The target is a metal-binding protein from Pseudomonadota, or possibly one domain of it. The site considered here consists largely of helices in its C-terminal half, together with neighboring loops and strand residues.

Target sequence: MSRQWTLLGADGQPFLSDRPGSLGGHRRSHIYGRLDCPVALRLIAKGHDLRRNRVFFLDEVSACAAGYRPCARCLPEAYKRWKADLGDMD

The binder is a nanobody, starting from this sequence: QVQLVESGGGLVQAGGSLRLSCAASGSTKGINGMGWYRQAPGKERELVAAIIRYYPSTYYADSVKGRFTISRDNAKNTVYLQMNSLKPEDTAVYYCAARKAGSPSKYWGQGTQVTVSS

A model of the two together, with the target as the first chain:
Amino acid sequence: MSRQWTLLGADGQPFLSDRPGSLGGHRRSHIYGRLDCPVALRLIAKGHDLRRNRVFFLDEVSACAAGYRPCARCLPEAYKRWKADLGDMD
Amino acid sequence: QVQLVESGGGLVQAGGSLRLSCAASGSTKGINGMGWYRQAPGKERELVAAIIRYYPSTYYADSVKGRFTISRDNAKNTVYLQMNSLKPEDTAVYYCAARKAGSPSKYWGQGTQVTVSS
Repeated sequence: MSRQWTLLGADGQPFLSDRPGSLGGHRRSHIYGRLDCPVALRLIAKGHDLRRNRVFFLDEVSACAAGYRPCARCLPEAYKRWKADLGDMD
Repeated sequence: QVQLVESGGGLVQAGGSLRLSCAASGSTKGINGMGWYRQAPGKERELVAAIIRYYPSTYYADSVKGRFTISRDNAKNTVYLQMNSLKPEDTAVYYCAARKAGSPSKYWGQGTQVTVSS
């Protein structure tokens, strides 16, 4: 029996995948980041909201299409692009 | 407050091509993602392609990869969907969608019919 993972798709809907997620996300803040992000791991160790609201994405384009923005700590280059784009909208 | 206007749908034979356009107007400040969904009769609406202003790669559903190309004109808040090698399975109403930064909600167009005959 092959293992499956529940991931969040680019449309923001859950689906069953034969591959694990490469990125993690927080359903309430709409922030995505590396699985080993120290901010995320600390919040998970504290136990409560992120653990219950953690989602996983196959790749960055799926996370972005689902409306999540990159974590400034663990994805600083992606965050710079996101932040610069936010300023250009003014 | 945001209005999305689709155009370019129609009837085409299998193997043919169509180009859809979606222009955003109104309060367009803050739109950082646009894309195309489609809904066939009796099926749920599915995301086909999406383009994100701050991310260099585009999203495509597996069923359209290599056949469809999404592009954008940032100055006009307009996205295009070039649909090549059309199949009867691509028959659906195609809806343009847009998302503002910091919001989970999407704005929707009224849809344009694409019909692919064999």

Every gain, loss or lack of change described here is a computational estimate, as is every structure; none is measured. Numbering is sequential along each chain and follows no antibody scheme. Edited residues always belong to the binder, and their contact partners to the target. Each variant is built from and compared with the current lead, initially the starting design.

## Variant 1

N32I replaces a CDR1 asparagine resting against target M89, and A101V enlarges a CDR3 alanine that grazes L86. Predicted binding is much weaker. The variant cannot be placed reliably on the target, so contacts offer no explanation.

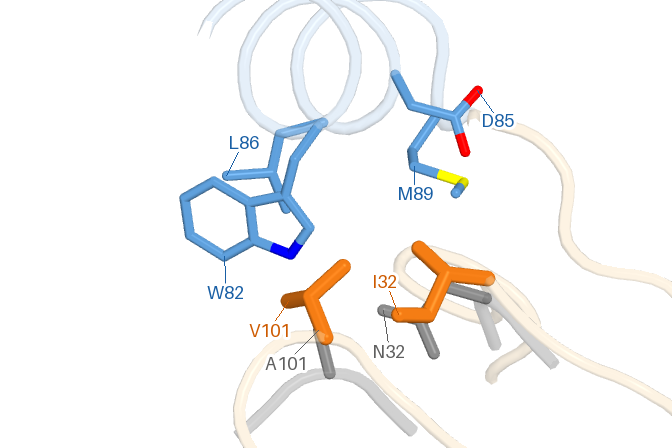
N32I and A101V near target W82, L86 and M89, with old side chains gray, new ones orange and target residues blue. These views use one predicted model apiece and draw its polar contacts as dashes; only those that persist from model to model count as bonds in the text.

## Variant 2

In CDR2, I52V shortens a side chain lying against target C64 and A65, while Y55S removes a ring covering E60, V61 and C64. The calculation strongly disfavors the pair and finds no dependable pose. Lost packing may contribute, but neither edit is isolated.

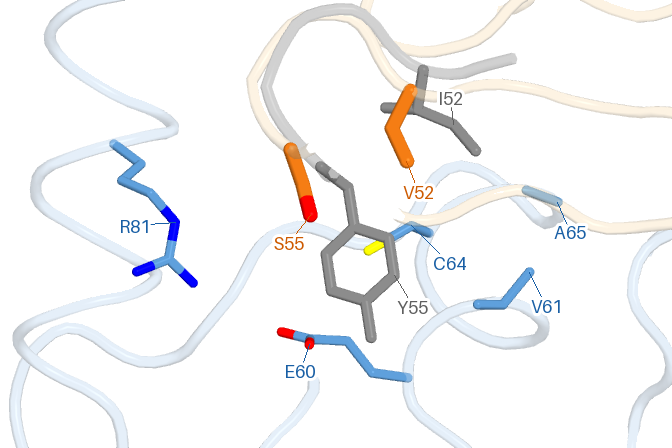
I52V and Y55S beside target E60, V61, C64 and A65.

## Variant 3

G30P and S57Q alter marginal contacts with target M89 and V61, R53N removes a salt bridge to D85, and Y55K replaces the ring beside E60. Computed binding goes down sharply. No reliable complex emerges, though the missing salt bridge is a plausible cause.

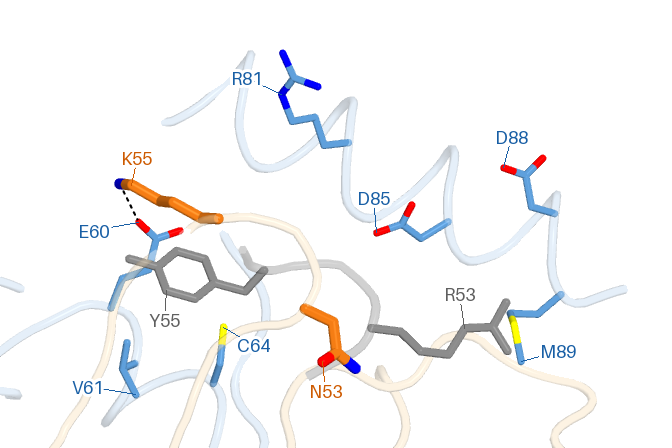
Y55K and R53N with target E60, V61, D85 and M89.

## Variant 4

G30I and I31L change residues that brush target M89, Y55P replaces the tyrosine over V61 and C64, and R99K changes the arginine against G67. The set is predicted to be very harmful. Its placement is uncertain; proline might distort CDR2.

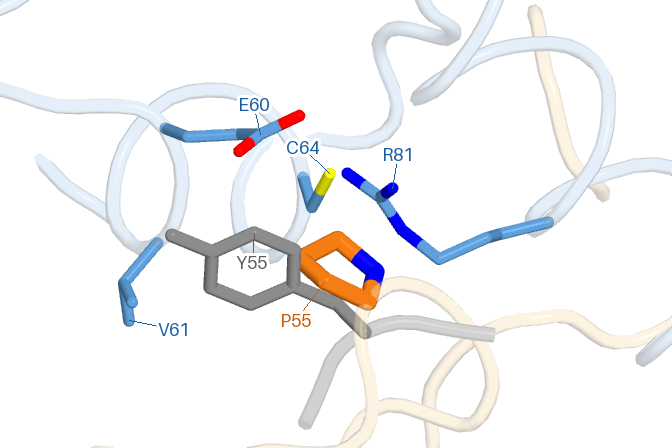
Y55P beside target E60, V61 and C64.

## Variant 5

I52V, facing target C64 and A65, is paired with P56M, at a proline that only skims R81. Predicted binding is far weaker, with no trustworthy pose. Removing proline could loosen CDR2, although its effect cannot be separated from the valine's.

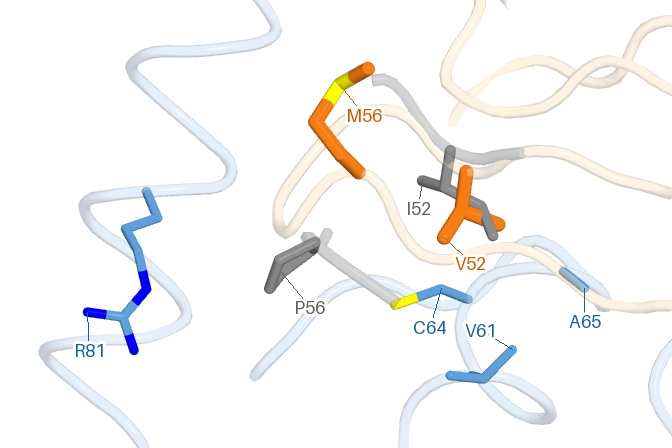
I52V and P56M with target C64, A65 and R81.

## Variant 6

R53P removes the arginine meeting target D85 and M89, and Y55N the ring meeting E60, V61 and C64. Together they are predicted to be highly deleterious. New contacts are unresolved, but a lost charge pair and a constrained backbone may both matter.

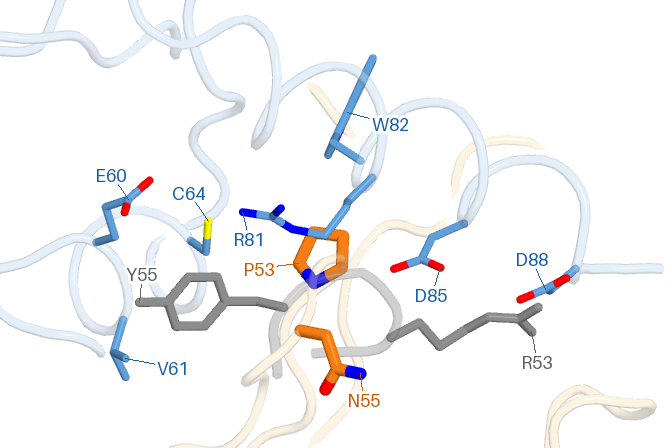
R53P and Y55N near target E60, C64 and D85.

## Variant 7

R53I replaces the partner of target D85, P56I and S57R alter light contacts with R81 and V61, and Y59H changes a tyrosine against A10 and V61. Computed binding falls steeply. The pose is indeterminate, and losing R53 is again one candidate reason.

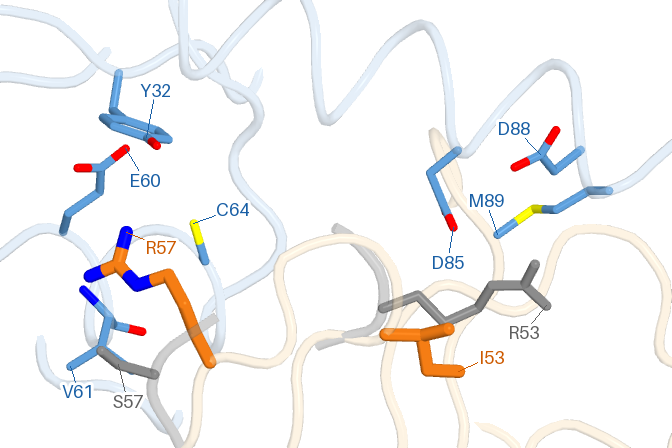
R53I and S57R superimposed on the lead's pose, near target E60, V61 and D85.

## Variant 8

N32K, Y55T and Y59H change residues touching target M89, E60 and A10, respectively. Y54F removes the hydroxyl from a tyrosine that contacts C64, W82 and D85 and hydrogen-bonds to the Y68 backbone. The calculation heavily disfavors the combination, leaving no credible geometry to interpret.

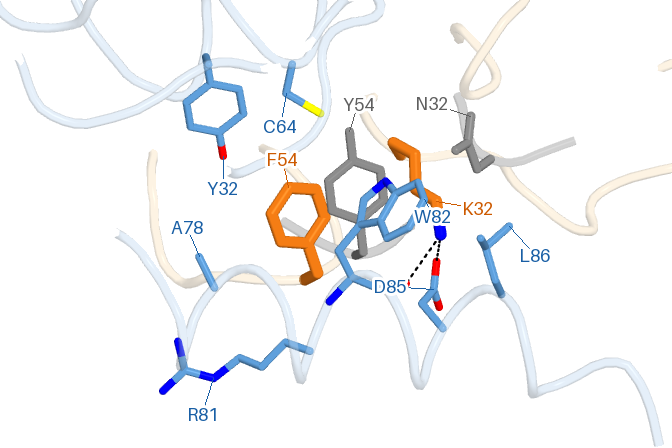
Y54F and N32K among target C64, W82, D85 and L86.

## Variant 9

K29N removes a salt bridge to target D90, and G30P stiffens the adjacent glycine, which grazes M89. Predicted binding weakens greatly. Without a settled pose, reduced CDR1 flexibility is only a tentative explanation.

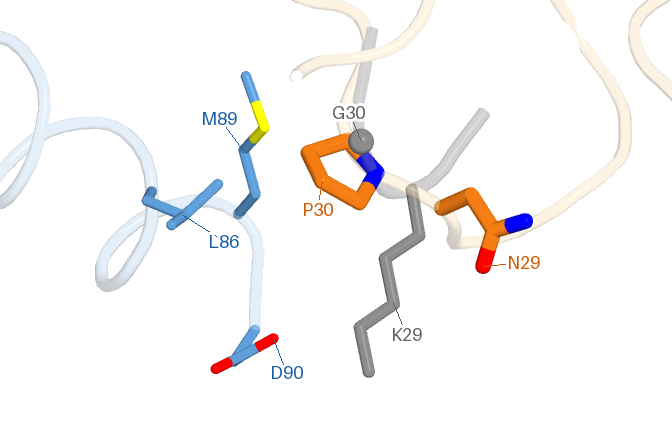
K29N and G30P overlaid on the lead's pose, beside target L86, M89 and D90.

## Variant 10

G30S, I52S and R53S put serines at positions facing target M89, C64 and D85, while Y59R replaces the ring against A10 and V61. These edits are predicted to be very harmful. No arrangement is convincing, perhaps because nonpolar packing and a salt bridge disappear together.

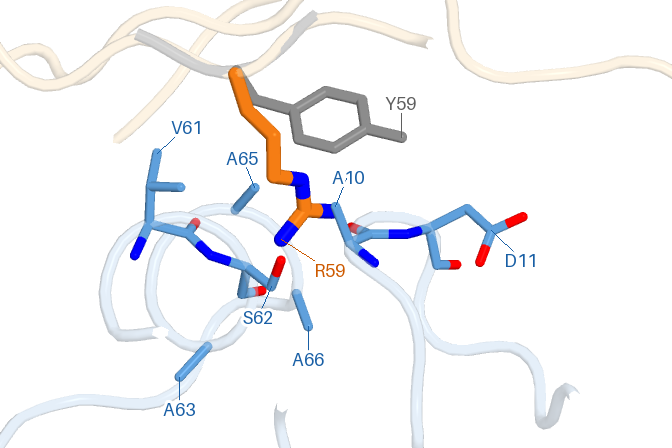
Y59R laid onto the lead's pose, near target A10, D11 and V61.

## Variant 11

K29L removes the charge paired with target D90, G30P and I31G remodel the stretch skirting M89, and Y59K replaces the tyrosine at A10 and V61. Computed binding drops substantially. Contacts cannot be assigned, though CDR1 may lose its shape.

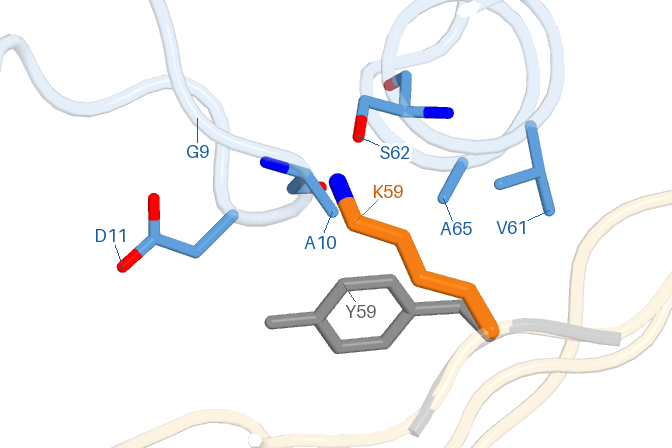
Y59K superimposed on the lead's pose, near target A10, D11 and V61.

## Variant 12

K29A, I52V, Y54F and R99L span all three CDRs, at residues contacting target D90, A65, W82 and G67, respectively. The variant is strongly disfavored by the calculation. Its pose is too uncertain to show why, and the starting design remains the current lead.

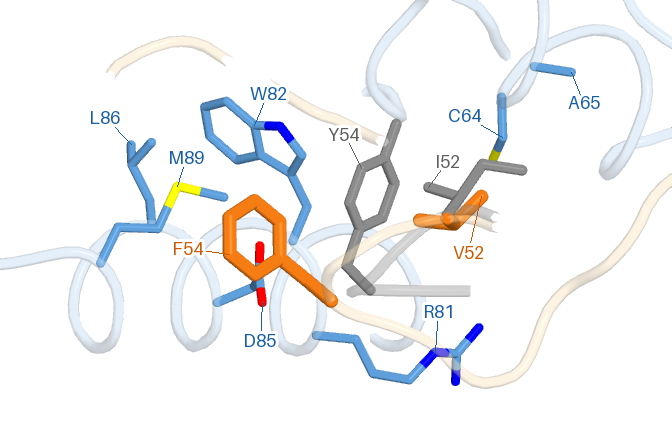
Y54F and I52V overlaid on the lead's pose, with target C64, A65 and W82.

## Variant 13

N32I and A101V change the residues beside target M89 and L86. They are joined by Y54F, at the tyrosine hydrogen-bonded to the Y68 backbone, and Y55S, at the ring over E60, V61 and C64. Predicted binding is much stronger, and all four edits pass into the current lead.

The pose shifts. Binder F54 settles among target E60, C64, P70, A78, R81 and W82, while S55 hydrogen-bonds to E60. Binder I32 and V101 both meet target R69 and W82, with I32 also reaching C64. Nonpolar side chains probably suit the surface around C64 and W82. Each edit has already appeared in a disfavored variant, which suggests that their value depends on the combination.

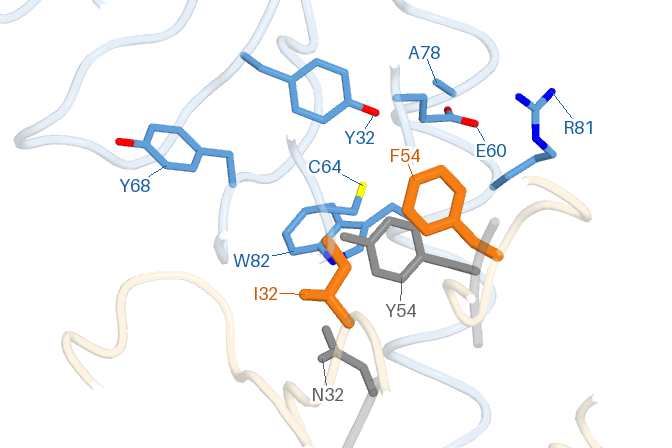
Y54F and N32I among target C64, Y68, A78 and W82.

## Variant 14

T28Y enlarges a residue grazing target M89, I52P replaces one against E60, V61 and C64, F54L removes the ring beside W82, and Y59L removes the ring at A10 and V61. Computed binding goes down markedly, with no reliable placement. Leucine may fill the phenylalanine's niche poorly, or proline may disturb CDR2.

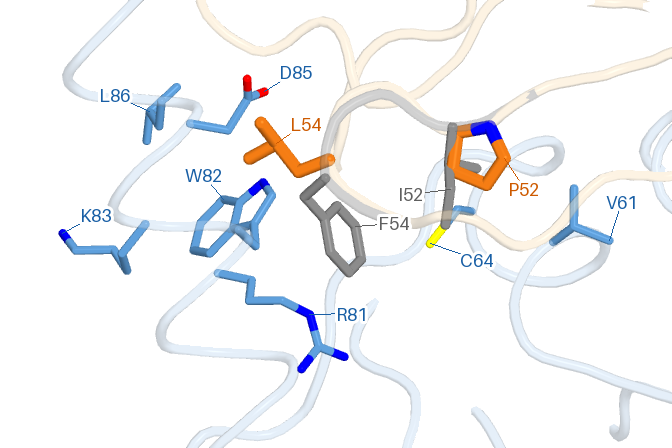
F54L and I52P laid onto the lead's pose, near target V61, C64 and W82.

## Variant 15

T28I changes the threonine near target M89, and K29R the lysine contacting L86 and pairing with D90. I52V trims the side chain at E60, V61 and C64, and Y59M replaces the tyrosine at A10 and V61. The set is predicted to be beneficial and becomes the current lead.

Binder I28 now leans on target L86, V52 retains V61 and C64, and M59 retains V61, while R29 lacks the salt bridge. Framework contacts with target A10 and D11 disappear, but binder K106 hydrogen-bonds to the A10 and A65 backbones, and R99 gains contact with A65. These additions may outweigh the losses, though no single edit can be credited.

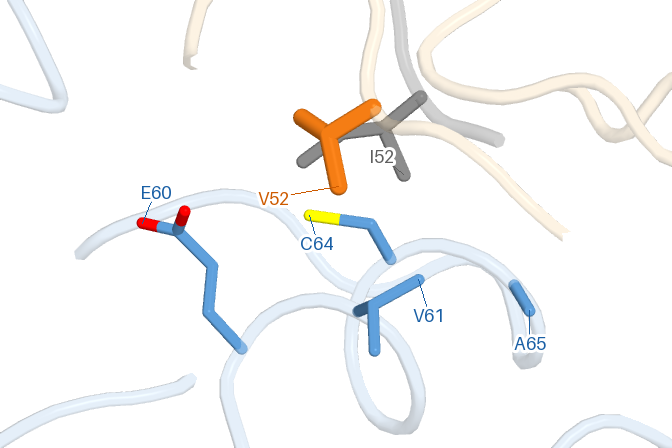
I52V beside target E60, V61, C64 and A65.

## Variant 16

I28T, R29K, I32N and V101A restore starting residues. In the lead, I28 contacts target L86, R29 brushes L86 and D88, and I32 and V101 both lie against R69 and W82. Predicted binding is far weaker, so the lead stands.

Binder K29 regains the D90 salt bridge, and N32 hydrogen-bonds to target W82 and the Y68 backbone. However, T28 loses target L86, A101 loses W82, and F54 loses E60 and A78. The polar bonds apparently cannot compensate for the reduced packing.

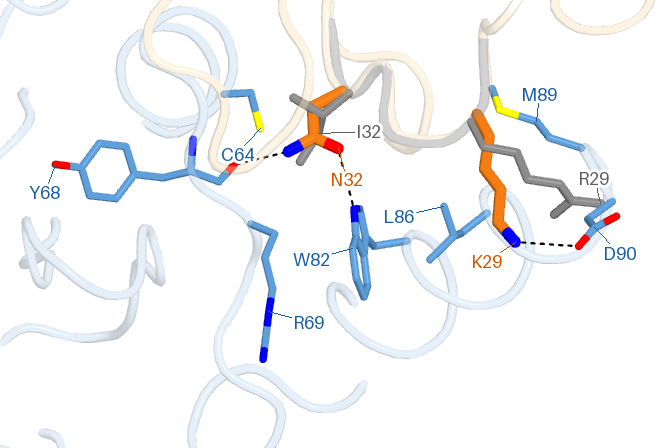
I32N and R29K with target Y68, W82 and D90.

## Variant 17

A50V enlarges a residue skimming target V61, and S55P replaces the serine bonded to E60. R99V removes an arginine that runs along A65 to G67 and hydrogen-bonds to the D11 and A65 backbones. G102T changes a glycine bonded backbone to backbone with G67. The combination is predicted to be highly deleterious and is not retained.

Binder V50 and T102 gain contact with target A65 and R69, respectively, but P55 and V99 lack their predecessors' hydrogen bonds, and I32 separates from R69 and W82. Those losses probably dominate.

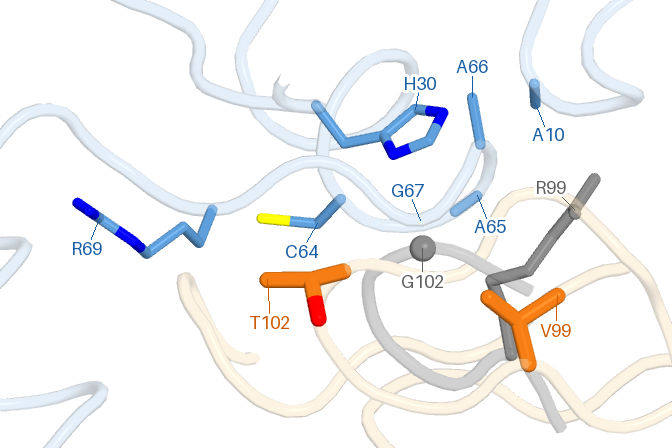
R99V and G102T near target A65, A66, G67 and R69.

## Variant 18

G33A adds a methyl group at a CDR1 position with no persistent target contact, and T58V changes a CDR2 residue grazing V61. The calculation favors the pair, and both edits are kept. Binder A33 now rests against target C64 and A65, while V58 stays peripheral. The methyl may fill a small gap, although neither edit is tested alone.

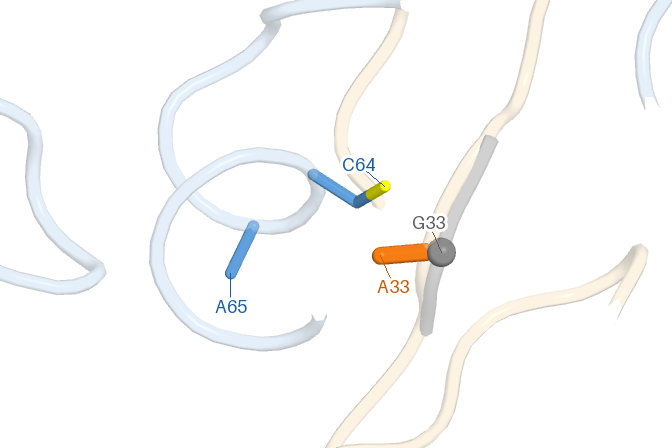
G33A beside target C64 and A65.

## The resulting interface

Variant 18 is the best design overall, with far stronger predicted binding than the start and a confidently modelled interface. It carries T28I, K29R, N32I, G33A, I52V, Y54F, Y55S, T58V, Y59M and A101V.

Final sequence: QVQLVESGGGLVQAGGSLRLSCAASGSIRGIIAMGWYRQAPGKERELVAAIVRFSPSVMYADSVKGRFTISRDNAKNTVYLQMNSLKPEDTAVYYCAARKVGSPSKYWGQGTQVTVSS

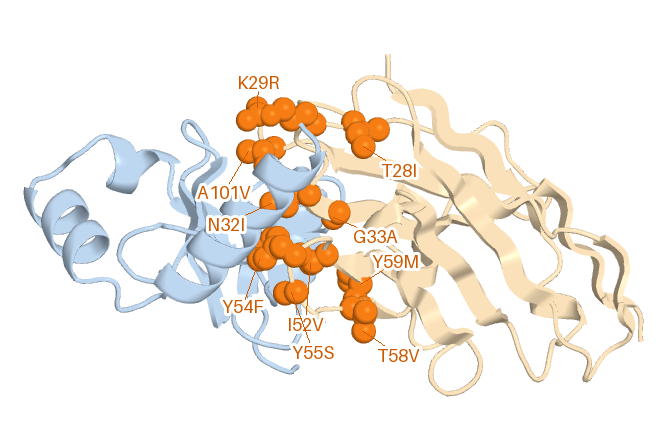
The whole final complex, with the target pale blue, the binder pale orange and side chains that differ from the start as orange spheres.

The predictions favor a nonpolar core around target C64 and W82: an aromatic ring at binder position 54, branched aliphatic side chains at 32 and 101, and a small one at 33. Binder V52 and M59 extend this packing over target V61, while I28 meets M89 in the final model.

Polar contacts surround the core. Binder S55 and S57 hydrogen-bond to target E60, and R53 pairs with D85. Binder R29 pairs with D90 in the final model, although that bridge appears less important than the packing. Long basic side chains at binder positions 99 and 106, along with the G102 backbone, hydrogen-bond to the target's main chain.

The calculation disfavors every variant that replaces binder R53 or R99 or introduces proline into CDR1 or CDR2, as well as the one restoring N32 and A101. Because edits always come in groups, these preferences apply to combinations. Above all, the predictions favor changing positions 32, 54, 55 and 101 together, giving a nonpolar core with a small hydrogen-bond donor at its edge.